Side-chain swaps in a minibinder against Shimia phosphoadenosine phosphosulfate reductase

The target was phosphoadenosine phosphosulfate reductase from Shimia, possibly a single domain of it.

Target sequence: MQDSPNGFETPMLGLTKVAWLQQLEQVAQNHGGFEALGTRHWASFVEDKPVLLVTFETIETIQKRGDTGQPLGWELVRELGWSHLSLVSDGETWFRDPAVYAYFDRLADDGFFDEFEEVVFYGAGSCGYAAAAFSIASPDAQVIALQPQATLSPRLTPWDRRFSHSRKVSFEGRYGFAPEMASAADRCFVIYDPKVDHDAMHATLFLRENTVLLPTPYLGDEIEKDLLEMQILFRILVKAGAGTLSRRAFYKLYRARRGHSPYLNRLLDAVNRKKRPFVSALLCANVARRLREPRFLRHLNGLVQAADQGRLAS

Starting binder sequence: MTDEEIEKNMELFLGFVKEGLSEKEISKKLPKAVKDYMLSVANAGDSEDSIIYREVYDIVEEAFAN

The predicted pose of the binder on its target:
């Protein structure tokens, strides 16, 4: 038997879906537990310290991310010894499955979450919906949802036509309306770009006394990817697990966007559409001084040249 | 700020950039009104303009804080 002392060090890149699930099961059985939930869902539990991260992800998203091929939460298992409950799906199911409902019912009835000092639910997009929806199983948990949908119930969100295939399952009844389910959380943080209309409309549906809406203008609609690239996603989750996440704490971390090229370029495009050359000059001068952003330097130099030519033409 | 004042301050700013002055040096030479202009635009209204200029202000503000 060739033993790795810690299965969390082994990459899971380049695996077939079947092989990926087999390796997930092997590691999870050695460190907690593993369970198939119907034909399209699985739960992987790693027990360690009494801070629990509950993540919702698709297998496809995990494999596409391209770093380790592992569930997102294994980073915090390796670095901080957190416990991790990974809910994974085959495809974008929204976790609308009676087997998943029964699983969370059992966890709640058995007092599973009561064994932890802090519980954090996390997901993005449809998995953000799921993180919020199933958080009701663990009252007083923290919920971190990136650009979540509130529901795909035709009665509540008929205006969102992006997910017609996903609406073939029912969003009515048990665990169906994520904002109502998340009202049992200590705090529900919703991170979204208000310039992405559908995400803004869903975020409004989350507004409750315990909700913290965190707009990120011009960040776009791939927020998990951007927060990972800015190297702040895990820091946000750590603050949630420490009970120290807040609006102020989030935006302090979010200053990392000042070095994030996709964000800066979206912002410059927006300034230029408004034809405000002084504001554009201020932005470009700041960015070009701090960063290797050739577009910002070229734009600044163009403004300098235009000013010179206007005076020379008089 | 009037359009004329905005244009004058932009030309001064671009002139200082051409001379190679740092942002810190430029902020000492520009009137306080430039900082107040950016902040007033950032905080005014609920339009896309207000959002854009709040984001720009949050990026550049340290250069003009003092």
């Amino acid at each position: 038997m060739q033993d790795s002392p810690n299965g969390f060090e082994t990459p899971m890149l380049g695996l077939t879906k079947v092989a990926w699930l087999q390796q997930l099961e092997q590691v999870a059985q050695n460190h907690g537990g593993f369970e198939a939930l119907g034909t399209r869902h699985w739960a992987s539990f790693v027990e360690d310290k009494p801070v629990l991260l509950v993540t919702f992800e698709t297998i496809e998203t995990i494999q596409k991310r391209g770093d380790t091929g592992q569930p997102l939460g294994w980073e915090l298992v390796r670095e901080l010894g957190w416990s991790h409950l990974s809910l994974v799906s085959d495809g974008e199911t929204w976790f609308r499955d009676p087997a998943v409902y029964a699983y969370f019912d059992r966890l709640a009835d058995d007092g599973f979450f009561d064994e932890f000092e802090e519980v954090v639910f996390y997901g993005a997009g449809s998995c953000g919906y799921a993180a919020a929806a199933f958080s009701i199983a663990s009252p007083d948990a923290q919920v971190i949802a990136l650009q979540p949908q509130a529901t795909l119930s035709p009665r509540l969100t008929p205006w969102d036509r992006r997910f017609s295939h996903s609406r073939k399952v029912s969003f009515e009844g048990r665990y169906g309306f994520a904002p109502e389910m998340a009202s049992a959380a200590d705090r529900c943080f919703v991170i979204y770009d208000p310039k992405v209309d559908h995400d803004a409309m869903h975020a409004t549906l989350f507004l409750r006394e315990n909700t913290v809406l965190l707009p990120t203008p011009y960040l776009g609609d791939e927020i998990e990817k951007d927060l990972l690239e800015m190297q702040i996603l895990f820091r946000i989750l750590v603050k949630a697990g420490a009970g120290t996440l807040s609006r102020r704490a989030f935006y302090k971390l979010y200053r990392a966007r000042r070095g994030h090229s996709p964000y800066l370029n979206r912002l410059l495009d927006a300034v230029n559409r408004k034809k405000r050359p002084f504001v554009s000059a201020l932005l470009c001068a700041n960015v070009a001084r701090r960063l290797r952003e050739p577009r910002f330097l070229r734009h600044l130099n163009g403004l300098v040249q235009a000013a010179d030519q206007g005076r020379l033409a008089s | 700020m009037t359009d004329e004042e905005i244009e004058k301050n932009m030309e001064l700013f671009l002139g200082f950039v051409k001379e190679g002055l740092s942002e810190k040096e430029i902020s000492k030479k520009l009137p306080k009104a430039v900082k107040d202009y950016m902040l007033s635009v950032a905080n005014a209204g609920d339009s896309e303009d207000s959002i854009i200029y709040r984001e720009v202000y949050d990026i550049v503000e340290e250069a003009f804080a003092n």

Every structure and outcome here was computed, and none was checked by experiment.

The first variant carried N9D, V56Q and E61V. In the binder's first helix, N9 had rested on the target's F278. In the fourth, V56 had sat among the target's L267, V279 and L283, and E61 had grazed R255. The variant ranked far worse than the start and could not be placed reliably on the target. A polar glutamine in a hydrophobic patch was a plausible cause, though the swaps were not tested separately.

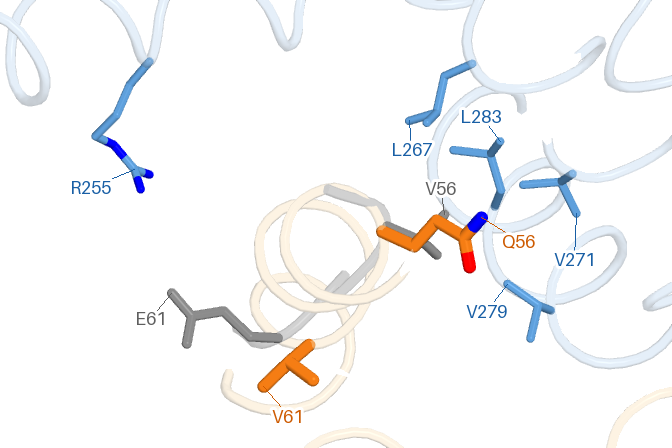
V56Q and E61V with the target's R255, L267, V279 and L283, showing old side chains in gray, new ones in orange and target residues in blue. Each close-up shows one of several predicted models, with close polar atoms joined by dashes; some don't hold up in repeat predictions, and the text doesn't count them.

F13W changed a first-helix phenylalanine that had lain against the target's F278, A281, L282 and A285. This swap was expected to hurt a great deal. The tryptophan kept the other contacts but lost F278, and the binder's V56 came away from the target's L283. The site appeared to fit phenylalanine closely, with little room for a larger ring.

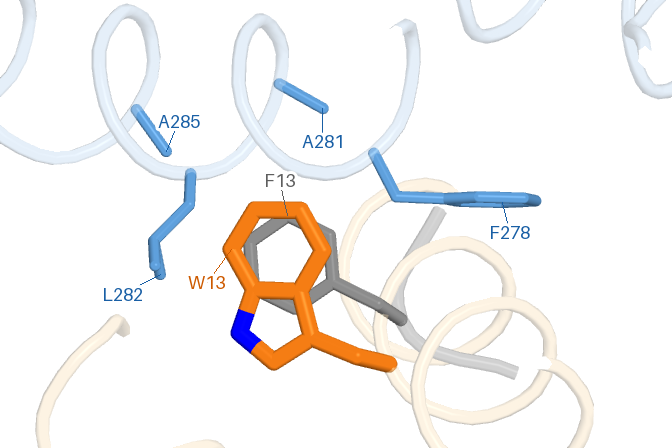
F13W with the target's F278, A281, L282 and A285.

E7Q removed the charge from a first-helix residue that had made no lasting contact with the target. The variant came out ahead in the prediction and became the best design so far, so later variants carried Q7. The glutamine hydrogen-bonded to the target's S314 and the backbone of L312, while the binder's M10 also reached S314. An amide can donate hydrogen bonds where a carboxylate only accepts them, which may have suited this end of the target chain.

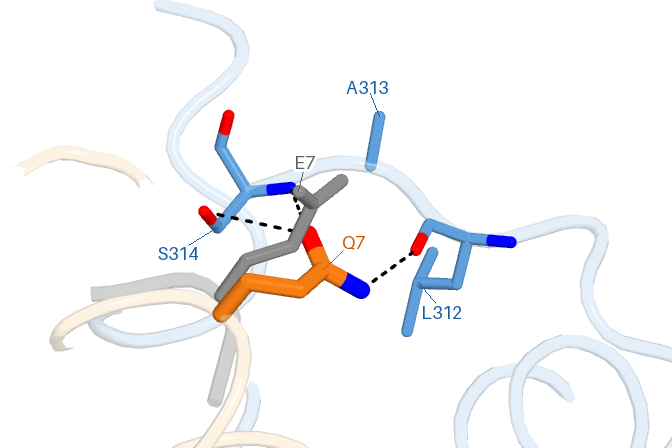
E7Q with the target's L312, A313 and S314.

L14T replaced a first-helix leucine that had nestled among the target's A281, L303, V304 and A307. The variant was predicted to bind far worse than the best design so far. Threonine reached only V304, and the binder's Q7 lost hydrogen bonds to the target's backbone. A short, polar side chain probably left this hydrophobic hollow underfilled.

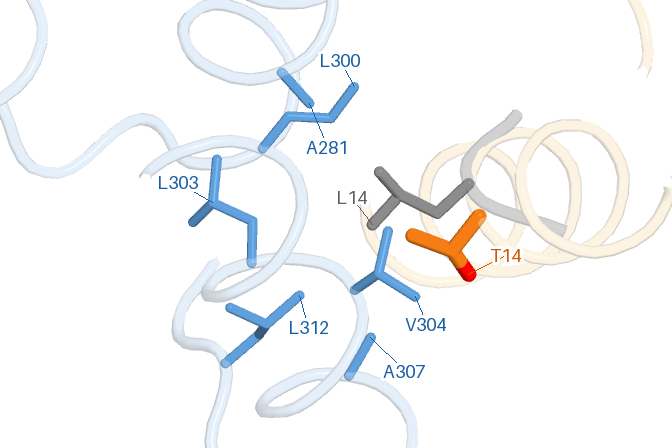
L14T with the target's A281, L303, V304 and A307.

I6F, L14F and K18I all fell in the first helix. I6 had brushed the target's F278 and S314, L14 had filled the hollow by L303, and K18 had lain on V304 while forming a salt bridge with D308. Together they ranked far worse. F6 met the target's F278, F14 touched A281, L300 and V304 but missed L303 and A307, and I18 made no lasting contact. The lost salt bridge or a poorly fitting ring at 14 could have been responsible.

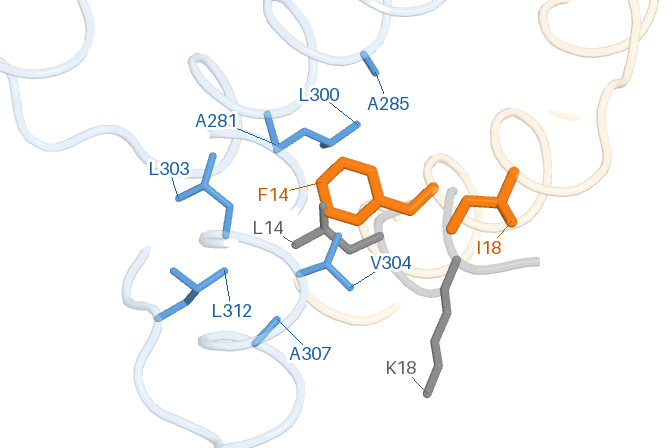
L14F and K18I with the target's A281, L300, L303, V304 and A307.

The next variant combined E23S, Y37P and E48N. E23, in the second helix, had hydrogen-bonded to the target's N286, and Y37, in the third, had covered F278 and V279. E48, in the fourth, had formed salt bridges with the target's K195 and K274. The variant fell far behind in the prediction, with no dependable binding arrangement. Proline may have disrupted the third helix, and the other swaps removed acids facing a basic surface.

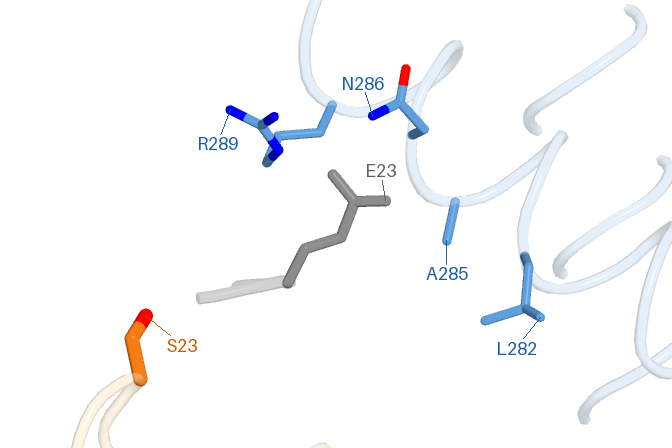
E23S, with the variant overlaid on the earlier design's pose, beside the target's L282, A285, N286 and R289.

D49Q, I59T and E62D altered the fourth helix. D49 had paired with the target's K274 and E62 with R255, while I59 had lain against Y263 and L283 and hydrogen-bonded through its backbone to R258. The set was expected to hurt. Q49 only skimmed the target's R276, and T59 kept R258 and L283 but lost Y263. D62 found salt bridges with R258 and R289 and a hydrogen bond to N286, which apparently did not make up for the losses.

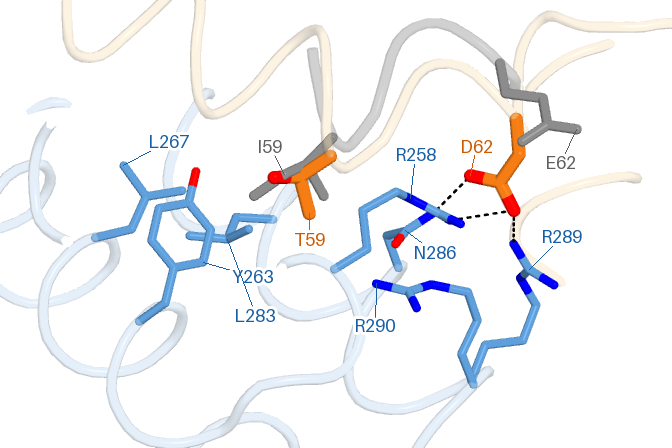
I59T and E62D with the target's R258, Y263, L283, N286 and R289.

V17F enlarged a first-helix valine that had touched the target's L300 and V304. The variant ranked worse. The ring kept both partners and added L297, but the binder's L14 lost the target's A281 and A307. Extra bulk at 17 seemed to come at the expense of the leucine one turn away.

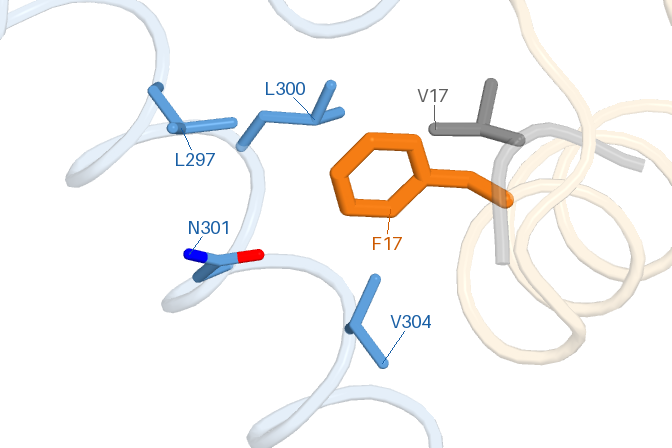
V17F with the target's L297, L300 and V304.

E11Q, F13Y and Y53W came together. E11 had grazed the target's L312, and F13 had occupied its site between F278 and A285. Y53, in the fourth helix, had leaned on the target's V279 and R276 and hydrogen-bonded to the latter. This variant was predicted to bind worse. Q11 brushed A307, Y13 lost A285, and W53 traded R276 for L282. Either altered ring might have fitted less well, and the binder's Q7 also lost hydrogen bonds to the target's S314.

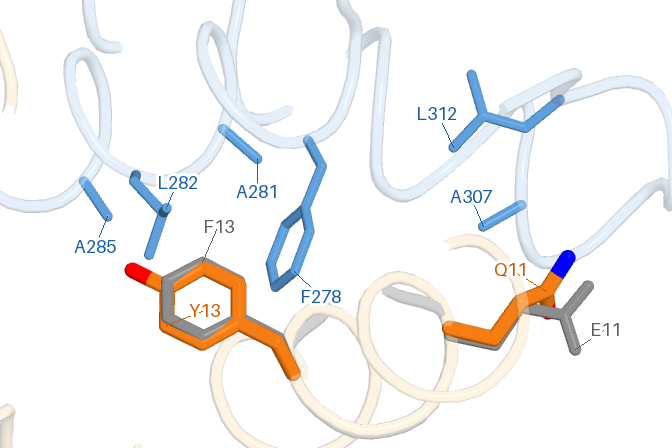
F13Y and E11Q with the target's F278, A281, L282, A285, A307 and L312.

N9F put an aromatic ring where asparagine had rested on the target's F278. It came out far behind in the prediction. F9 still touched F278 and the binder's I6 joined it, while Q7 and M10 lost contacts with the target's S314. The first helix may have shifted, but these changes did not clearly explain so large a drop.

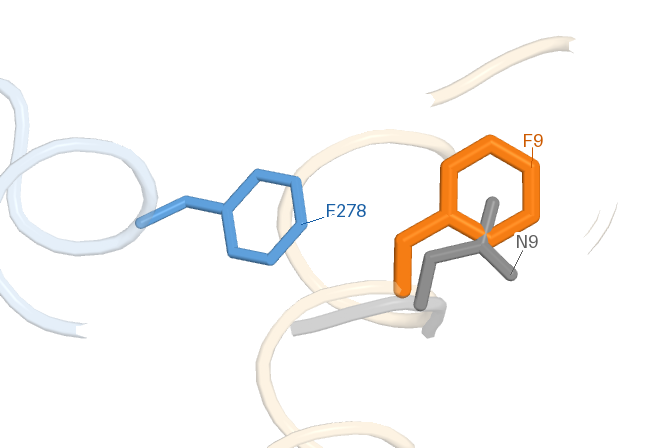
N9F with the target's F278.

L14M, I51Q and Y53D changed both of the main contacting helices. L14 had sat in the hollow by the target's L303, I51 against P217, and Y53 against R276 and V279. The combination ranked far worse, and its position on the target was uncertain. Polar replacements at 51 and 53 probably gave up useful nonpolar surface, and the effect of methionine could not be separated from theirs.

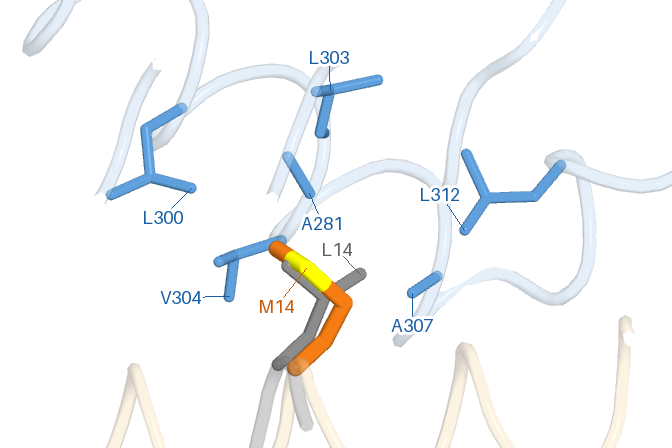
L14M with the target's A281, L303, V304 and A307.

F13L, Y53R and F64V each replaced an aromatic residue. F13 and the fourth helix's F64 had both touched the target's L282, with F13 also meeting F278, A281 and A285, and Y53 had bonded to R276. The variant was predicted to bind far worse. The binder moved, leaving L13 only grazing the target's R155 and L156 and V64 without a partner, while R53 sat close to the like-charged R276. Lost ring contacts and charge repulsion could both have contributed.

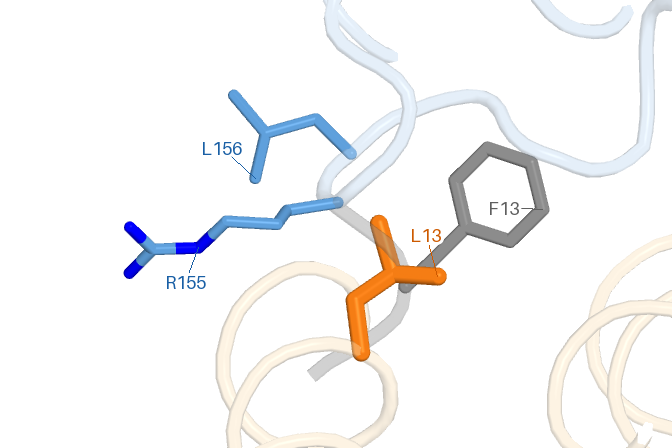
F13L, with the old binder overlaid on the new pose, beside the target's R155 and L156.

Another variant joined F13Y with E48R and E55L. F13 had lain by the target's F278, and E48 had paired with K195 and K274. E55, in the fourth helix, had touched the target's P217 and L267, formed a salt bridge with R257 and hydrogen-bonded to Y263. These swaps were expected to hurt badly, and no trustworthy complex emerged. An earlier variant with F13Y had stayed in place, so suspicion fell on reversing one acid's charge and removing the other's.

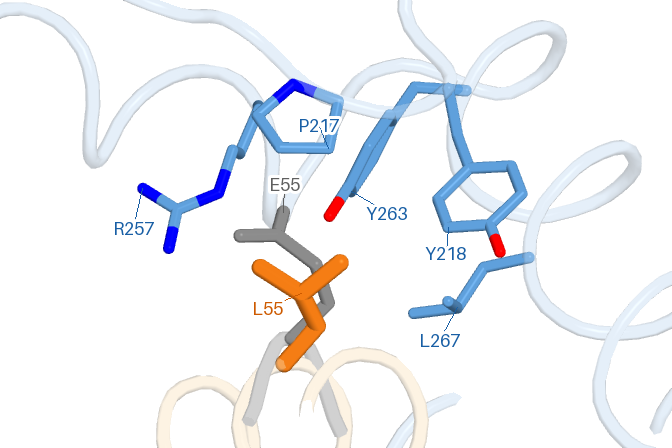
E55L with the target's P217, Y218, R257, Y263 and L267.

D46N neutralized a binder loop residue that had no regular partner on the target. The variant ranked about the same, and the best design so far was retained. Asparagine also stayed clear of the target, suggesting that this charge mattered little.

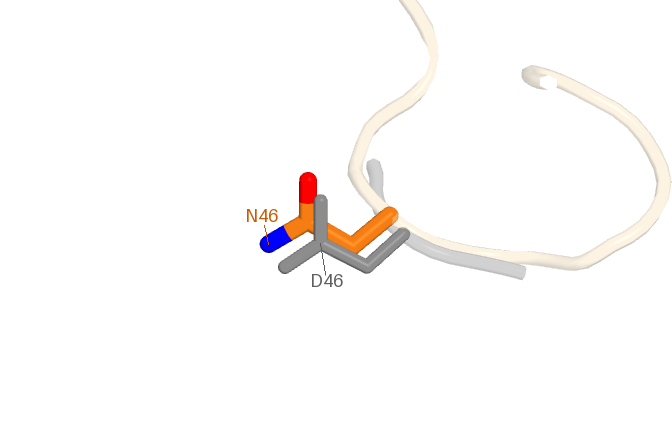
D46N, with no target residue near enough to be drawn.

D36E and N43D in the third helix were combined with A63L in the fourth. None of the old residues had made lasting contact with the target. The variant came out far ahead in the prediction and became the best design so far, with all three swaps carried forward. E36 and D43 stayed off the target, and L63 only brushed its L282. The binder's E48 gained a hydrogen bond to the target's Y218 and a salt bridge with R273, although Q7 lost hydrogen bonds to S314. Added negative charge or steadier helices may have helped, but the new side chains' contacts did not explain the gain, and no single swap could be credited.

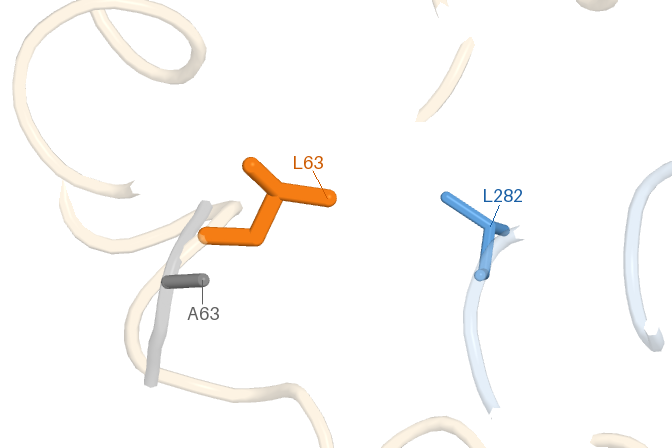
A63L with the target's L282.

V17Y, V34L and I59Q were made on this new background. V17 had touched the target's L300, the third helix's V34 had met F278, and I59 had contacted R258, Y263 and L283. The variant ranked worse. Y17 added A285 and R289, L34 kept F278, and Q59 gained L264 and hydrogen bonds to N286 and R290 but lost Y263. The binder's L14 also came off the target's L303. As with V17F, a ring at 17 may have unseated that leucine.

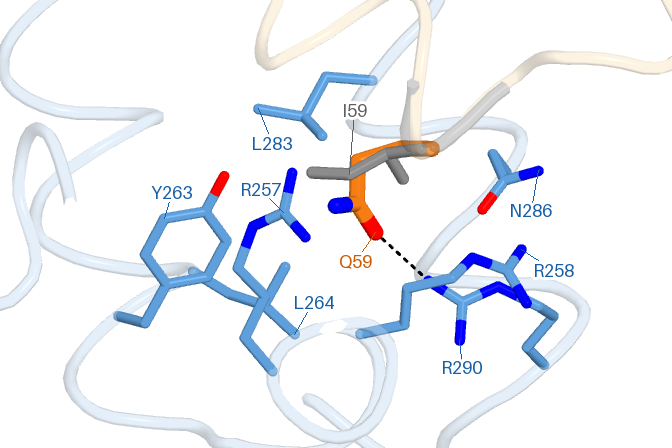
I59Q with the target's R258, Y263, L264, L283, N286 and R290.

E11L, M38Y and D58I spanned three helices. E11 had been free of the target, M38 had touched its L282, and D58 had formed a salt bridge with R257 and a backbone hydrogen bond to R255. The variant came out about level in the prediction and was not kept. L11 reached the target's A307, Y38 kept L282, and I58 lay along R257 and R258. New nonpolar contacts may have offset the salt bridges lost at binder positions 58 and 62.

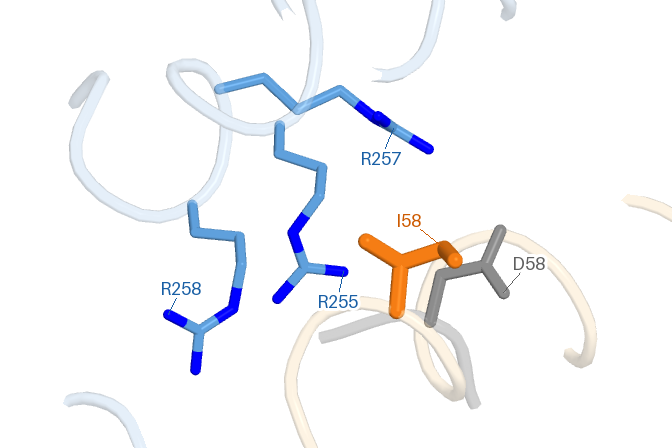
D58I with the target's R255, R257 and R258.

The best design overall carried E7Q, D36E, N43D and A63L. It ranked far better than the start, and its interface was predicted with confidence.

Final binder sequence: MTDEEIQKNMELFLGFVKEGLSEKEISKKLPKAVKEYMLSVADAGDSEDSIIYREVYDIVEELFAN

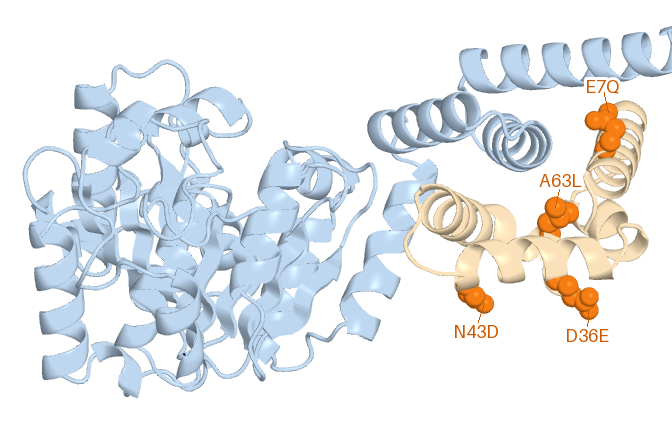
The whole final complex, with the target in pale blue, the binder in pale orange and side chains that differ from the start as orange spheres.

The predictions favored a closely fitted hydrophobic core carried by the binder's first and fourth helices. The first helix did best with phenylalanine at 13 against the target's F278 and L282, leucine at 14 by A281 and L303, and a small valine at 17 on L300. Glutamine was preferred to glutamate at 7, although its hydrogen bonds did not persist in the final model. In the fourth helix, the favored design kept nonpolar I51, I52, V56 and I59 along the target surface formed by P217, Y218, Y263, L267, V279 and L283, with tyrosine at 53 against R276.

Around that core, the predictions favored acids facing the target's basic residues: E48 toward K195 and R273, D49 toward R276, E55 toward R257, and E61 and E62 toward R255. The binder's K18 supplied the opposite charge for the target's D308. The clearest swaps to avoid, each tested alone, were a larger ring at 13, a small polar residue at 14, and phenylalanine at 9 or 17. Combined swaps argued less firmly against polar residues at 51, 56 and 59, arginine at 48 or 53, and proline in the third helix. Extra contacts alone did not ensure better predicted binding, especially when existing ones were lost.